Nanobody recognition of a PBECR2 nuclease fold protein

The target was a bacterial PBECR2 nuclease fold domain-containing protein, of which the sequence used may be a single domain. The binder was a nanobody (VHH).

Target sequence: LGETNIEHMKSEHPDDFEKYFNQLKNILSAPDYIAKHPKKPSIEYIKVFYDEDKKDHVLVAVRASNRGVFYARSLFIMSDEKVEKYRKKGALIEYEKE

Starting nanobody: DVQLVESGGGLVHPGGSLRLSCAASGRTDGIFAMGWFRQAPGKDREFVAAIIFLPRRTYYADSVQGRFTISRDNDKNSVYLQMNSLKPEDTAVYYCAAGEFPRYVRDEEGYDYWGRGTQVTVSS

Co-folded model of the target and the binder:
């Protein structure tokens, strides 16, 4: 994956980036869920991490370029409201670990 | 709109090899998976092989496992099917397919775009 959006991810959600950027490879290689962005050609890779007494649903948004190179655009922890919105719409598709 | 063009089909003796190519063109910026299906005369179209681009994963029908290899060009949306140790039962029209979502790649419903197909014939 290209590195062009690291500064964007860091500036967009600095605390989330600091906490989970080291997990980027794990999120992309073994997500718990995937979702398709409703308007853009973007796939959201979501992995659940446990932080003491909380579950963090960490979302990484990925785009393909016209040349087929993939790059991560954003990384953040989903709010409880966003998780529920995704569940209500059926947007969280479990990723099979075959 | 995405166009898929297959090439590399032909006639080969049993035990031989062929390499199929599929080139995707058009609005390819949303393709996350590509696959190959085949249809023999009088039979339903069946899954052969697929590659998910991210995470990179490959899938094969049991009947071709170990003989066929799917691969993808580094630069994007072209995939290849290397077919070795070909058997007469591999005779079929082979179709390339492309999908915008990296799941359900063994099923036809997992794909949004289809090529016209290329004939592979394995005969003595």
């Amino acid at each position: 994956l290209g590195e062009t959006n690291i500064e964007h991810m860091k500036s967009e959600h600095p605390d989330d980036f600091e906490k989970y950027f080291n997990q980027l490879k794990n999120i992309l290689s073994a997500p718990d869920y995937i979702a398709k962005h409703p308007k853009k050609p973007s796939i959201e890779y979501i992995k659940v991490f446990y932080d003491e007494d909380k579950k963090d649903h960490v979302l990484v948004a990925v785009r393909a370029s016209n040349r087929g190179v993939f790059y991560a655009r954003s990384l953040f922890i989903m709010s409880d409201e966003k998780v529920e919105k995704y569940r209500k719409k059926g947007a969280l598709i479990e990723y099979e670990k075959e | 709109d995405v166009q898929l063009v297959e090439s590399g089909g032909g006639l080969v003796h049993p035990g031989g090899s062929l390499r199929l190519s599929c080139a995707a063109s058009g609005r390819t910026d949303g393709i996350f998976a590509m696959g190959w299906f085949r249809q023999a005369p009088g039979k339903d179209r069946e899954f052969v092989a697929a590659i998910i681009f991210l995470p990179r994963r490959t899938y094969y029908a049991d009947s071709v496992q170990g003989r066929f290899t799917i691969s993808r060009d580094n630069d994007k949306n072209s995939v290849y099917l290397q077919m070795n140790s070909l058997k007469p039962e591999d005779t079929a029209v082979y179709y390339c397919a492309a999908g915008e979502f990296p799941r359900y790649v063994r099923d036809e419903e997992g794909y949004d775009y289809w090529g016209r197909g290329t004939q592979v014939t394995v005969s003595s």

Residues are numbered sequentially along each chain, not by an antibody scheme. All structures and binding effects were predicted by computation, and none was measured.

The target site centred on strands bearing the hydrophobic side chains of Ile34, Ile43, Tyr45, Val62 and Phe70, together with the charged Lys36. The target's C-terminal tail added Ile93, Tyr95 and the acidic Glu94, Glu96 and Glu98. The starting nanobody covered the strands with all three CDR loops and reached the tail with CDR2 and CDR3. Each mutant was built from, and compared with, the working design, meaning the best one found up to that point.

1. Tyr59→Arg in CDR2 gave a better predicted binder. The tyrosine had rested against target Glu98, whereas the arginine formed a salt bridge with target Glu96, so a positive charge probably suited the acidic tail. Binder Phe32 also gained contact with target Tyr45 and Ala64, and binder Asp29 with target Ser65. The swap was carried forward.

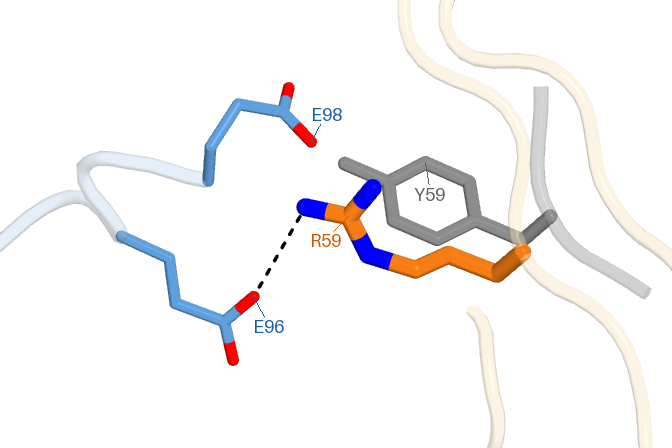
Tyr59→Arg, with the old side chain in gray, the new one in orange, and target Glu96 and Glu98 in blue. Each close-up shows one of several predicted models, with close polar atoms joined by dashes; the description keeps to bonds found in a majority of the models.

2. With Tyr104→Lys in CDR3, predicted affinity was lower. The ring had lain against target Ile93, while the lysine found no lasting partner, plausibly because a flexible, charged chain covers a hydrocarbon surface poorly. Binder Phe32 also lost its newly gained contacts, and binder Arg57 its hydrogen bond to the backbone of target Lys97.

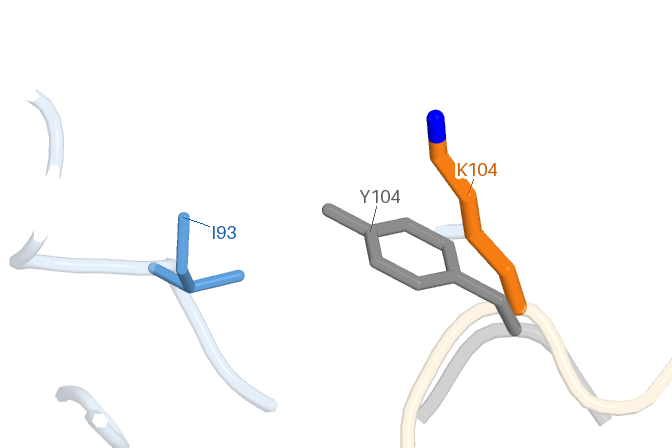
Tyr104→Lys, shown with target Ile93.

3. The CDR2 pair Phe53→Leu and Pro55→Thr underperformed in silico. Leucine preserved the contact with target Phe70, but threonine gave up the proline's packing against target Ser29 and Tyr95 and only grazed target Leu28. Losing the rigid proline ring may have loosened the loop, although neither swap was tested alone.

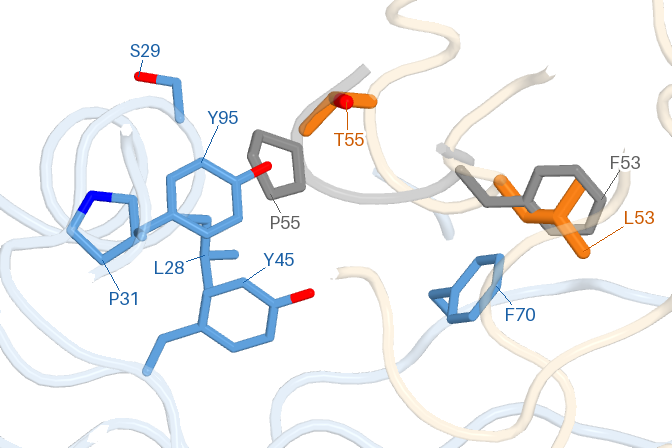
Phe53→Leu and Pro55→Thr among target Leu28, Ser29, Pro31, Tyr45, Phe70 and Tyr95.

4. Arg59→Thr with Tyr104→Thr produced a far poorer predicted binder. The arginine had paired with target Glu96, and the tyrosine had covered target Ile93. Threonine, short and uncharged, seemed ill suited to either role, but the mutant could not be placed reliably on the target, so its own contacts were unknown.

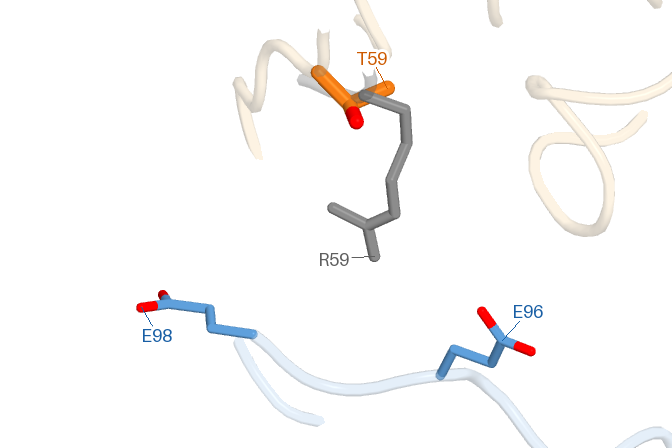
Arg59→Thr, shown with target Glu96 and Glu98.

5. After Phe32→Arg in CDR1 and Pro102→Ser in CDR3, the modelled interface deteriorated sharply. The phenylalanine had sat among target Ile43, Tyr45, Val62, Ala64 and Phe70. The proline had met target Ile34 and Ile43, with its backbone hydrogen-bonded to target Tyr95. No dependable binding mode emerged, perhaps because both swaps brought polar groups to a hydrophobic surface.

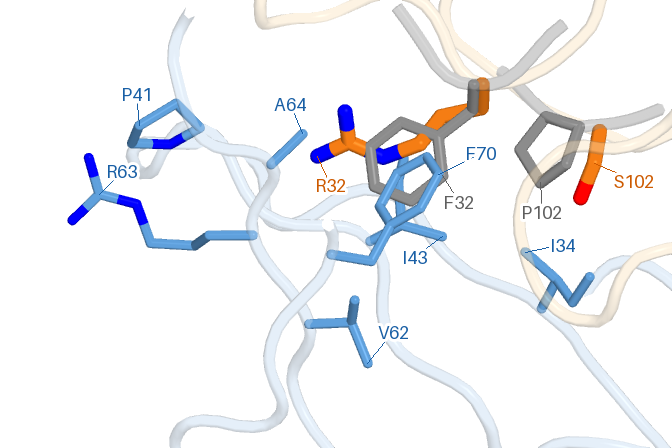
Phe32→Arg and Pro102→Ser among target residues including Ile34, Ile43, Val62, Ala64 and Phe70.

6. Pro102→Phe alone made predicted affinity much lower. The proline had fitted against target Ile34 and Ile43, whereas the mutant's position on the target was uncertain. Hydrophobic character was evidently not enough: the larger ring may not have fitted, or CDR3 may have needed proline's restricted backbone.

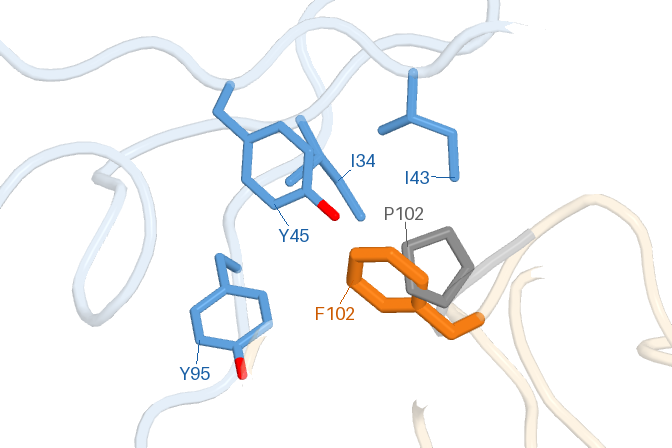
Pro102→Phe beside target Ile34, Ile43, Tyr45 and Tyr95.

7. The Phe32→Ile mutant underperformed by a wide margin in silico. No trustworthy complex was obtained, although the side chain remained hydrophobic. A shorter, β-branched residue probably could not fill the space that the flat ring had occupied between target Ile43, Val62 and Phe70.

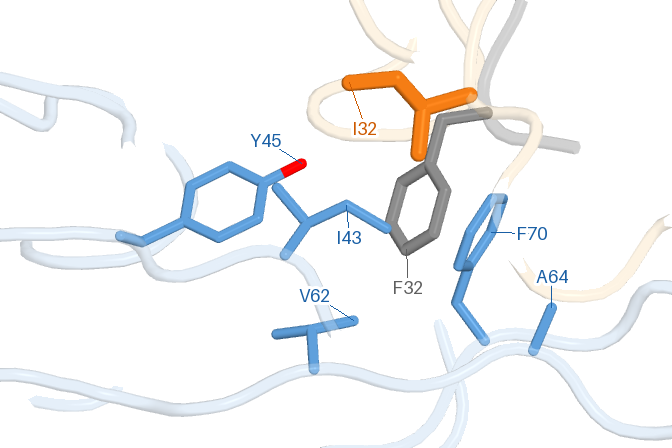
Phe32→Ile among target Ile43, Tyr45, Val62, Ala64 and Phe70.

8. Combining Ile31→His in CDR1 with Leu54→Ser in CDR2 gave a much poorer predicted binder, whose placement was unresolved. The isoleucine had only brushed target Phe70, while the leucine had lain against target Tyr45, Val62 and Phe70. Removing the leucine's nonpolar bulk was thus the likelier cause, though the pairing left this unproven.

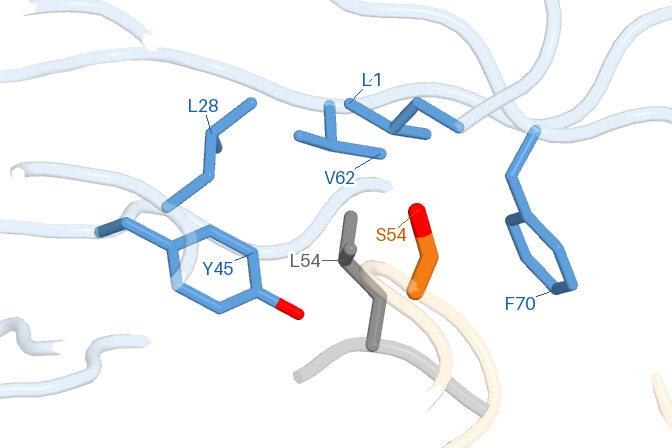
Leu54→Ser, shown with target Leu1, Leu28, Tyr45, Val62 and Phe70.

9. With Arg57→Tyr in CDR2 and Phe101→Met in CDR3, the modelled interface deteriorated. Tyrosine touched target Tyr95 but lacked the arginine's hydrogen bonds to the target backbone at Ser29 and Lys97. Methionine reached target Ile34 and Lys36 but missed Ala35, Ile43 and Ile93, which the ring had also covered. A new salt bridge from binder Arg106 to target Glu98 apparently did not compensate.

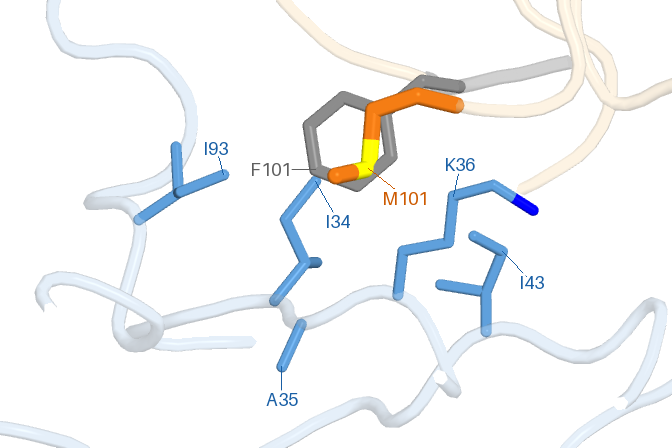
Phe101→Met among target Ile34, Ala35, Lys36, Ile43 and Ile93.

10. Leu54→Ile in CDR2 with Arg103→Lys in CDR3 outperformed the working design in silico. Isoleucine kept the backbone hydrogen bond to target Tyr45 and the packing against Tyr45 and Phe70, but no longer reached target Val62. Lysine still met target Tyr95 and bonded to the backbone of target Glu94, while exchanging a salt bridge with target Glu96 for contact with target Ile93. Some packing was lost elsewhere, so the contacts did not clearly explain the gain. Both swaps were carried forward.

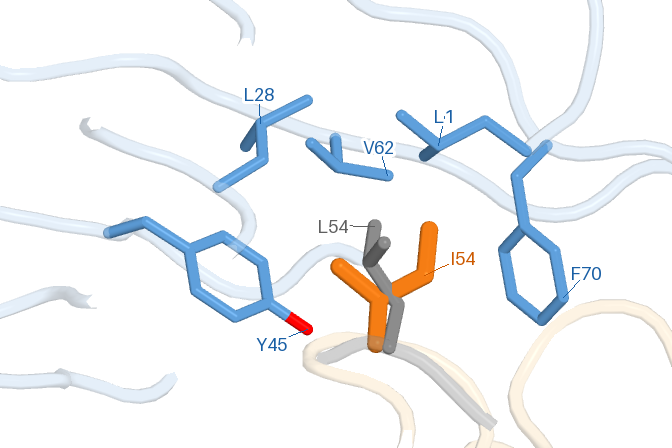
Leu54→Ile, shown with target Leu1, Leu28, Tyr45, Val62 and Phe70.

11. For Arg59→Tyr with Pro102→Phe, predicted affinity was far lower. The arginine by then only skimmed target Glu98, while the proline still lay against target Ile34 and Ile43. The mutant had no reliable placement, as with mutant 6, so the proline swap could have been sufficient cause.

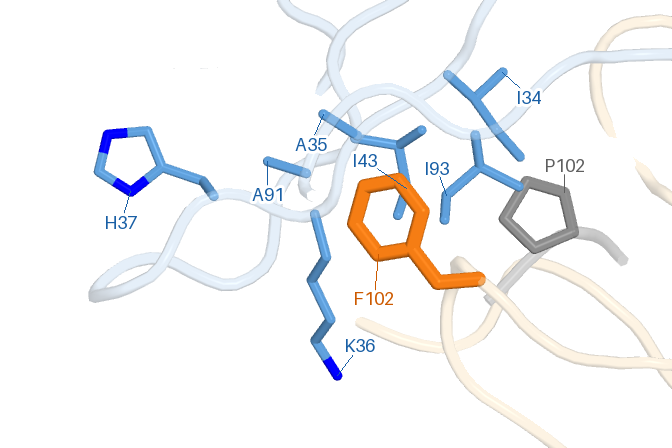
Pro102→Phe, laid onto the earlier design's pose, with target Ile34, Ala35, Lys36, His37, Ile43, Ala91 and Ile93.

12. Glu100→Ala and Tyr104→Lys, both in CDR3, yielded a far poorer predicted binder. Alanine lost the salt bridge to target Lys36 and made only glancing contact there and at target Ile43. Lysine did not maintain even the tyrosine's light touch on target Ile93. Together the swaps also made the loop more positive, which may have been unfavorable near the target's lysine.

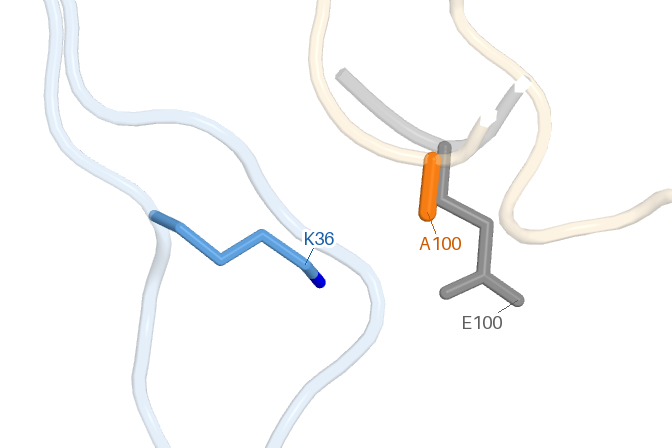
Glu100→Ala beside target Lys36.

13. When Asp29→Ser in CDR1 accompanied Pro102→Phe, the modelled interface deteriorated severely. The aspartate had leaned on target Pro41, and the proline on target Ile34 and Ile43. The new contacts could not be established, and any effect of the serine was probably masked by the proline swap.

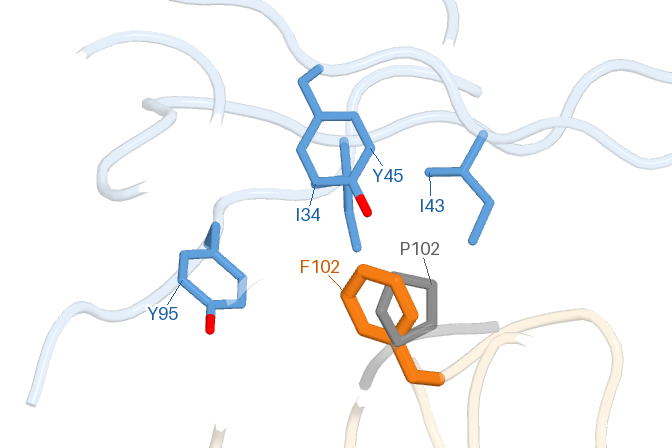
Pro102→Phe, shown with target Ile34, Ile43, Tyr45 and Tyr95.

14. Glu100→Ala together with Pro102→Phe greatly underperformed in silico. The pair removed both the charge partner of target Lys36 and the compact ring that had met target Ile34 and Ile43. The complex was too uncertain to interpret, and the alanine's share of the loss could not be separated.

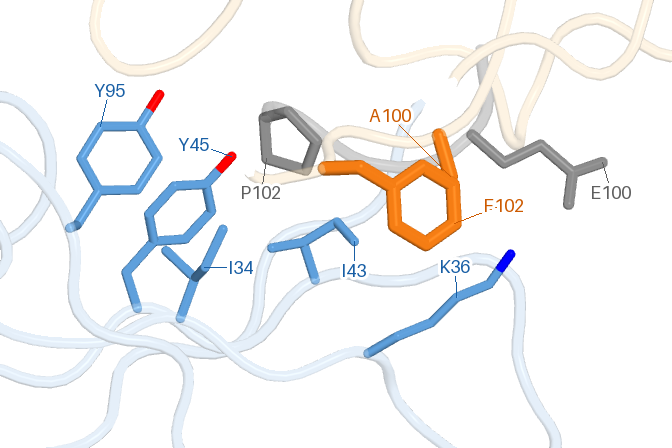
Glu100→Ala and Pro102→Phe, laid onto the earlier design's pose, with target Ile34, Lys36, Ile43, Tyr45 and Tyr95.

15. Pro102→Phe, now as the sole swap in a binder carrying Ile54 and Lys103, again gave much lower predicted affinity. No credible arrangement replaced the proline's packing and its backbone hydrogen bond to target Tyr95. The intolerance therefore held whether the next binder residue was arginine or lysine.

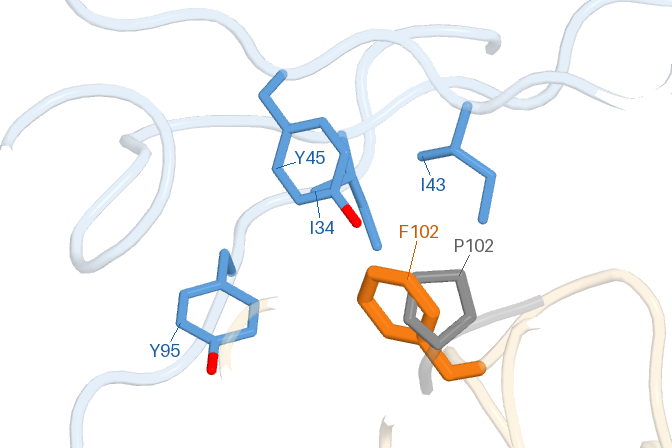
Pro102→Phe among target Ile34, Ile43, Tyr45 and Tyr95.

16. Glu100→Ala by itself gave a poorer predicted binder. The salt bridge to target Lys36 dwindled to a faint contact. Binder Asp29 gained a salt bridge with target Arg63 and a backbone hydrogen bond with target Ala64, and binder Arg59 paired with target Glu96, yet these apparently fell short of replacing it. The milder loss than in mutant 12 suggested that Tyr104→Lys had added to the damage there.

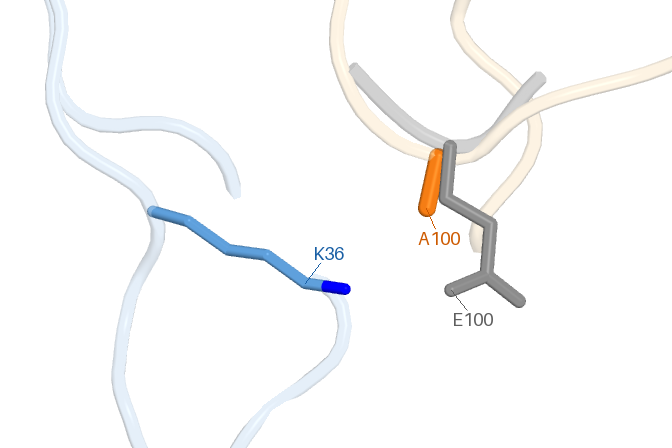
Glu100→Ala, shown with target Lys36.

17. With Ile54→Leu and Lys103→Leu, the modelled interface deteriorated greatly. Binder Leu54 regained target Val62 and reached target Leu28. Binder Leu103 lay against target Ile34, Ile93 and Tyr95 but lacked the hydrogen bond to the backbone of target Glu94, and binder Pro102 lost its bond to target Tyr95. Since leucine had served at position 54 in earlier working designs, the missing polar bonds were the more probable cause.

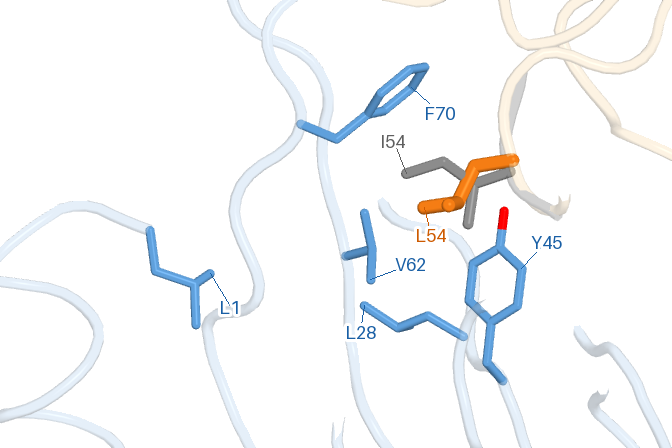
Ile54→Leu, shown with target Leu1, Leu28, Tyr45, Val62 and Phe70.

18. The mutant bearing Phe53→Trp and Lys103→Arg underperformed in silico. Tryptophan met target Phe70 as phenylalanine had. Arginine kept the bond to the backbone of target Glu94, restored the salt bridge with target Glu96, and traded target Ile93 for Ile34. These contacts offered no clear explanation, and either swap could have been responsible.

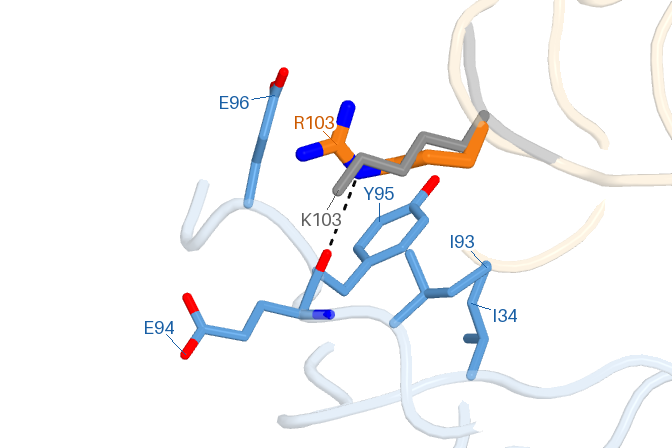
Lys103→Arg among target Ile34, Ile93, Glu94, Tyr95 and Glu96.

19. Arg59→Tyr on its own lowered predicted affinity. The arginine had been in marginal contact with target Glu98, and the tyrosine had no persistent partner. Binder Thr28 also lost a hydrogen bond to the backbone of target Asn66. The result agreed with mutant 1 and suggested that attraction to the acidic tail helped even without a fixed salt bridge.

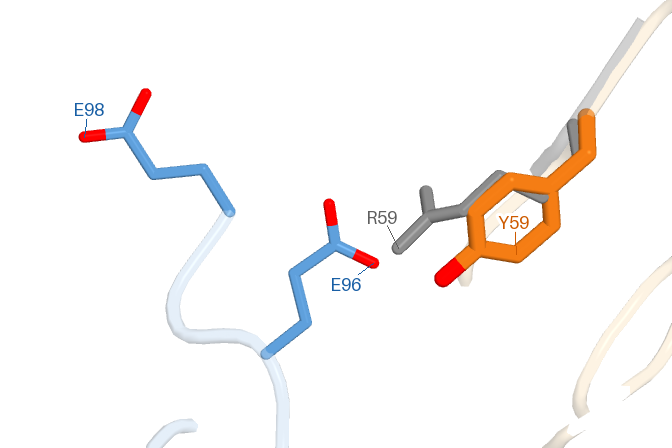
Arg59→Tyr, shown with target Glu96 and Glu98.

The best design overall was mutant 10, carrying Tyr59→Arg, Leu54→Ile and Arg103→Lys. It was a far better predicted binder than the starting nanobody, although confidence in its modelled interface was only moderate.

Final nanobody: DVQLVESGGGLVHPGGSLRLSCAASGRTDGIFAMGWFRQAPGKDREFVAAIIFIPRRTRYADSVQGRFTISRDNDKNSVYLQMNSLKPEDTAVYYCAAGEFPKYVRDEEGYDYWGRGTQVTVSS

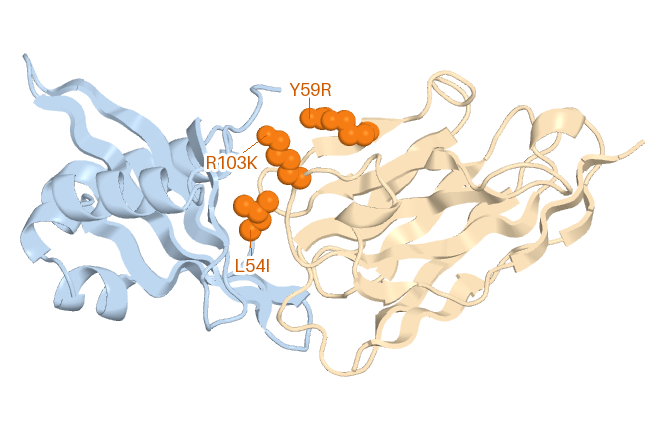
The whole final complex, with the target in pale blue, the binder in pale orange and the side chains that differ from the start as orange spheres.

The predictions favored a binder that covered the target's hydrophobic strands with closely fitting side chains. This meant an aromatic Phe32 against target Ile43, Val62 and Phe70, and a compact Pro102 against target Ile34 and Ile43; even the hydrophobic replacements tried at these positions were very costly. Paired swaps gave less direct support for an aliphatic residue at binder position 54, proline at 55, and phenylalanine at 53 and 101.

Around that centre, the predictions favored complementary charges and hydrogen bond donors: binder Glu100 opposite target Lys36, Arg59 near the acidic tail, and probably Arg57 bonding to the target backbone. Binder position 103 appeared to need a long side chain able to donate a hydrogen bond to the backbone of target Glu94, with lysine present in the best combination. The changes to avoid were phenylalanine at binder position 102, loss of the ring at 32, loss of the charge at 59 or 100, lysine at 104, and probably polar groups over the hydrophobic centre or a purely nonpolar residue at 103.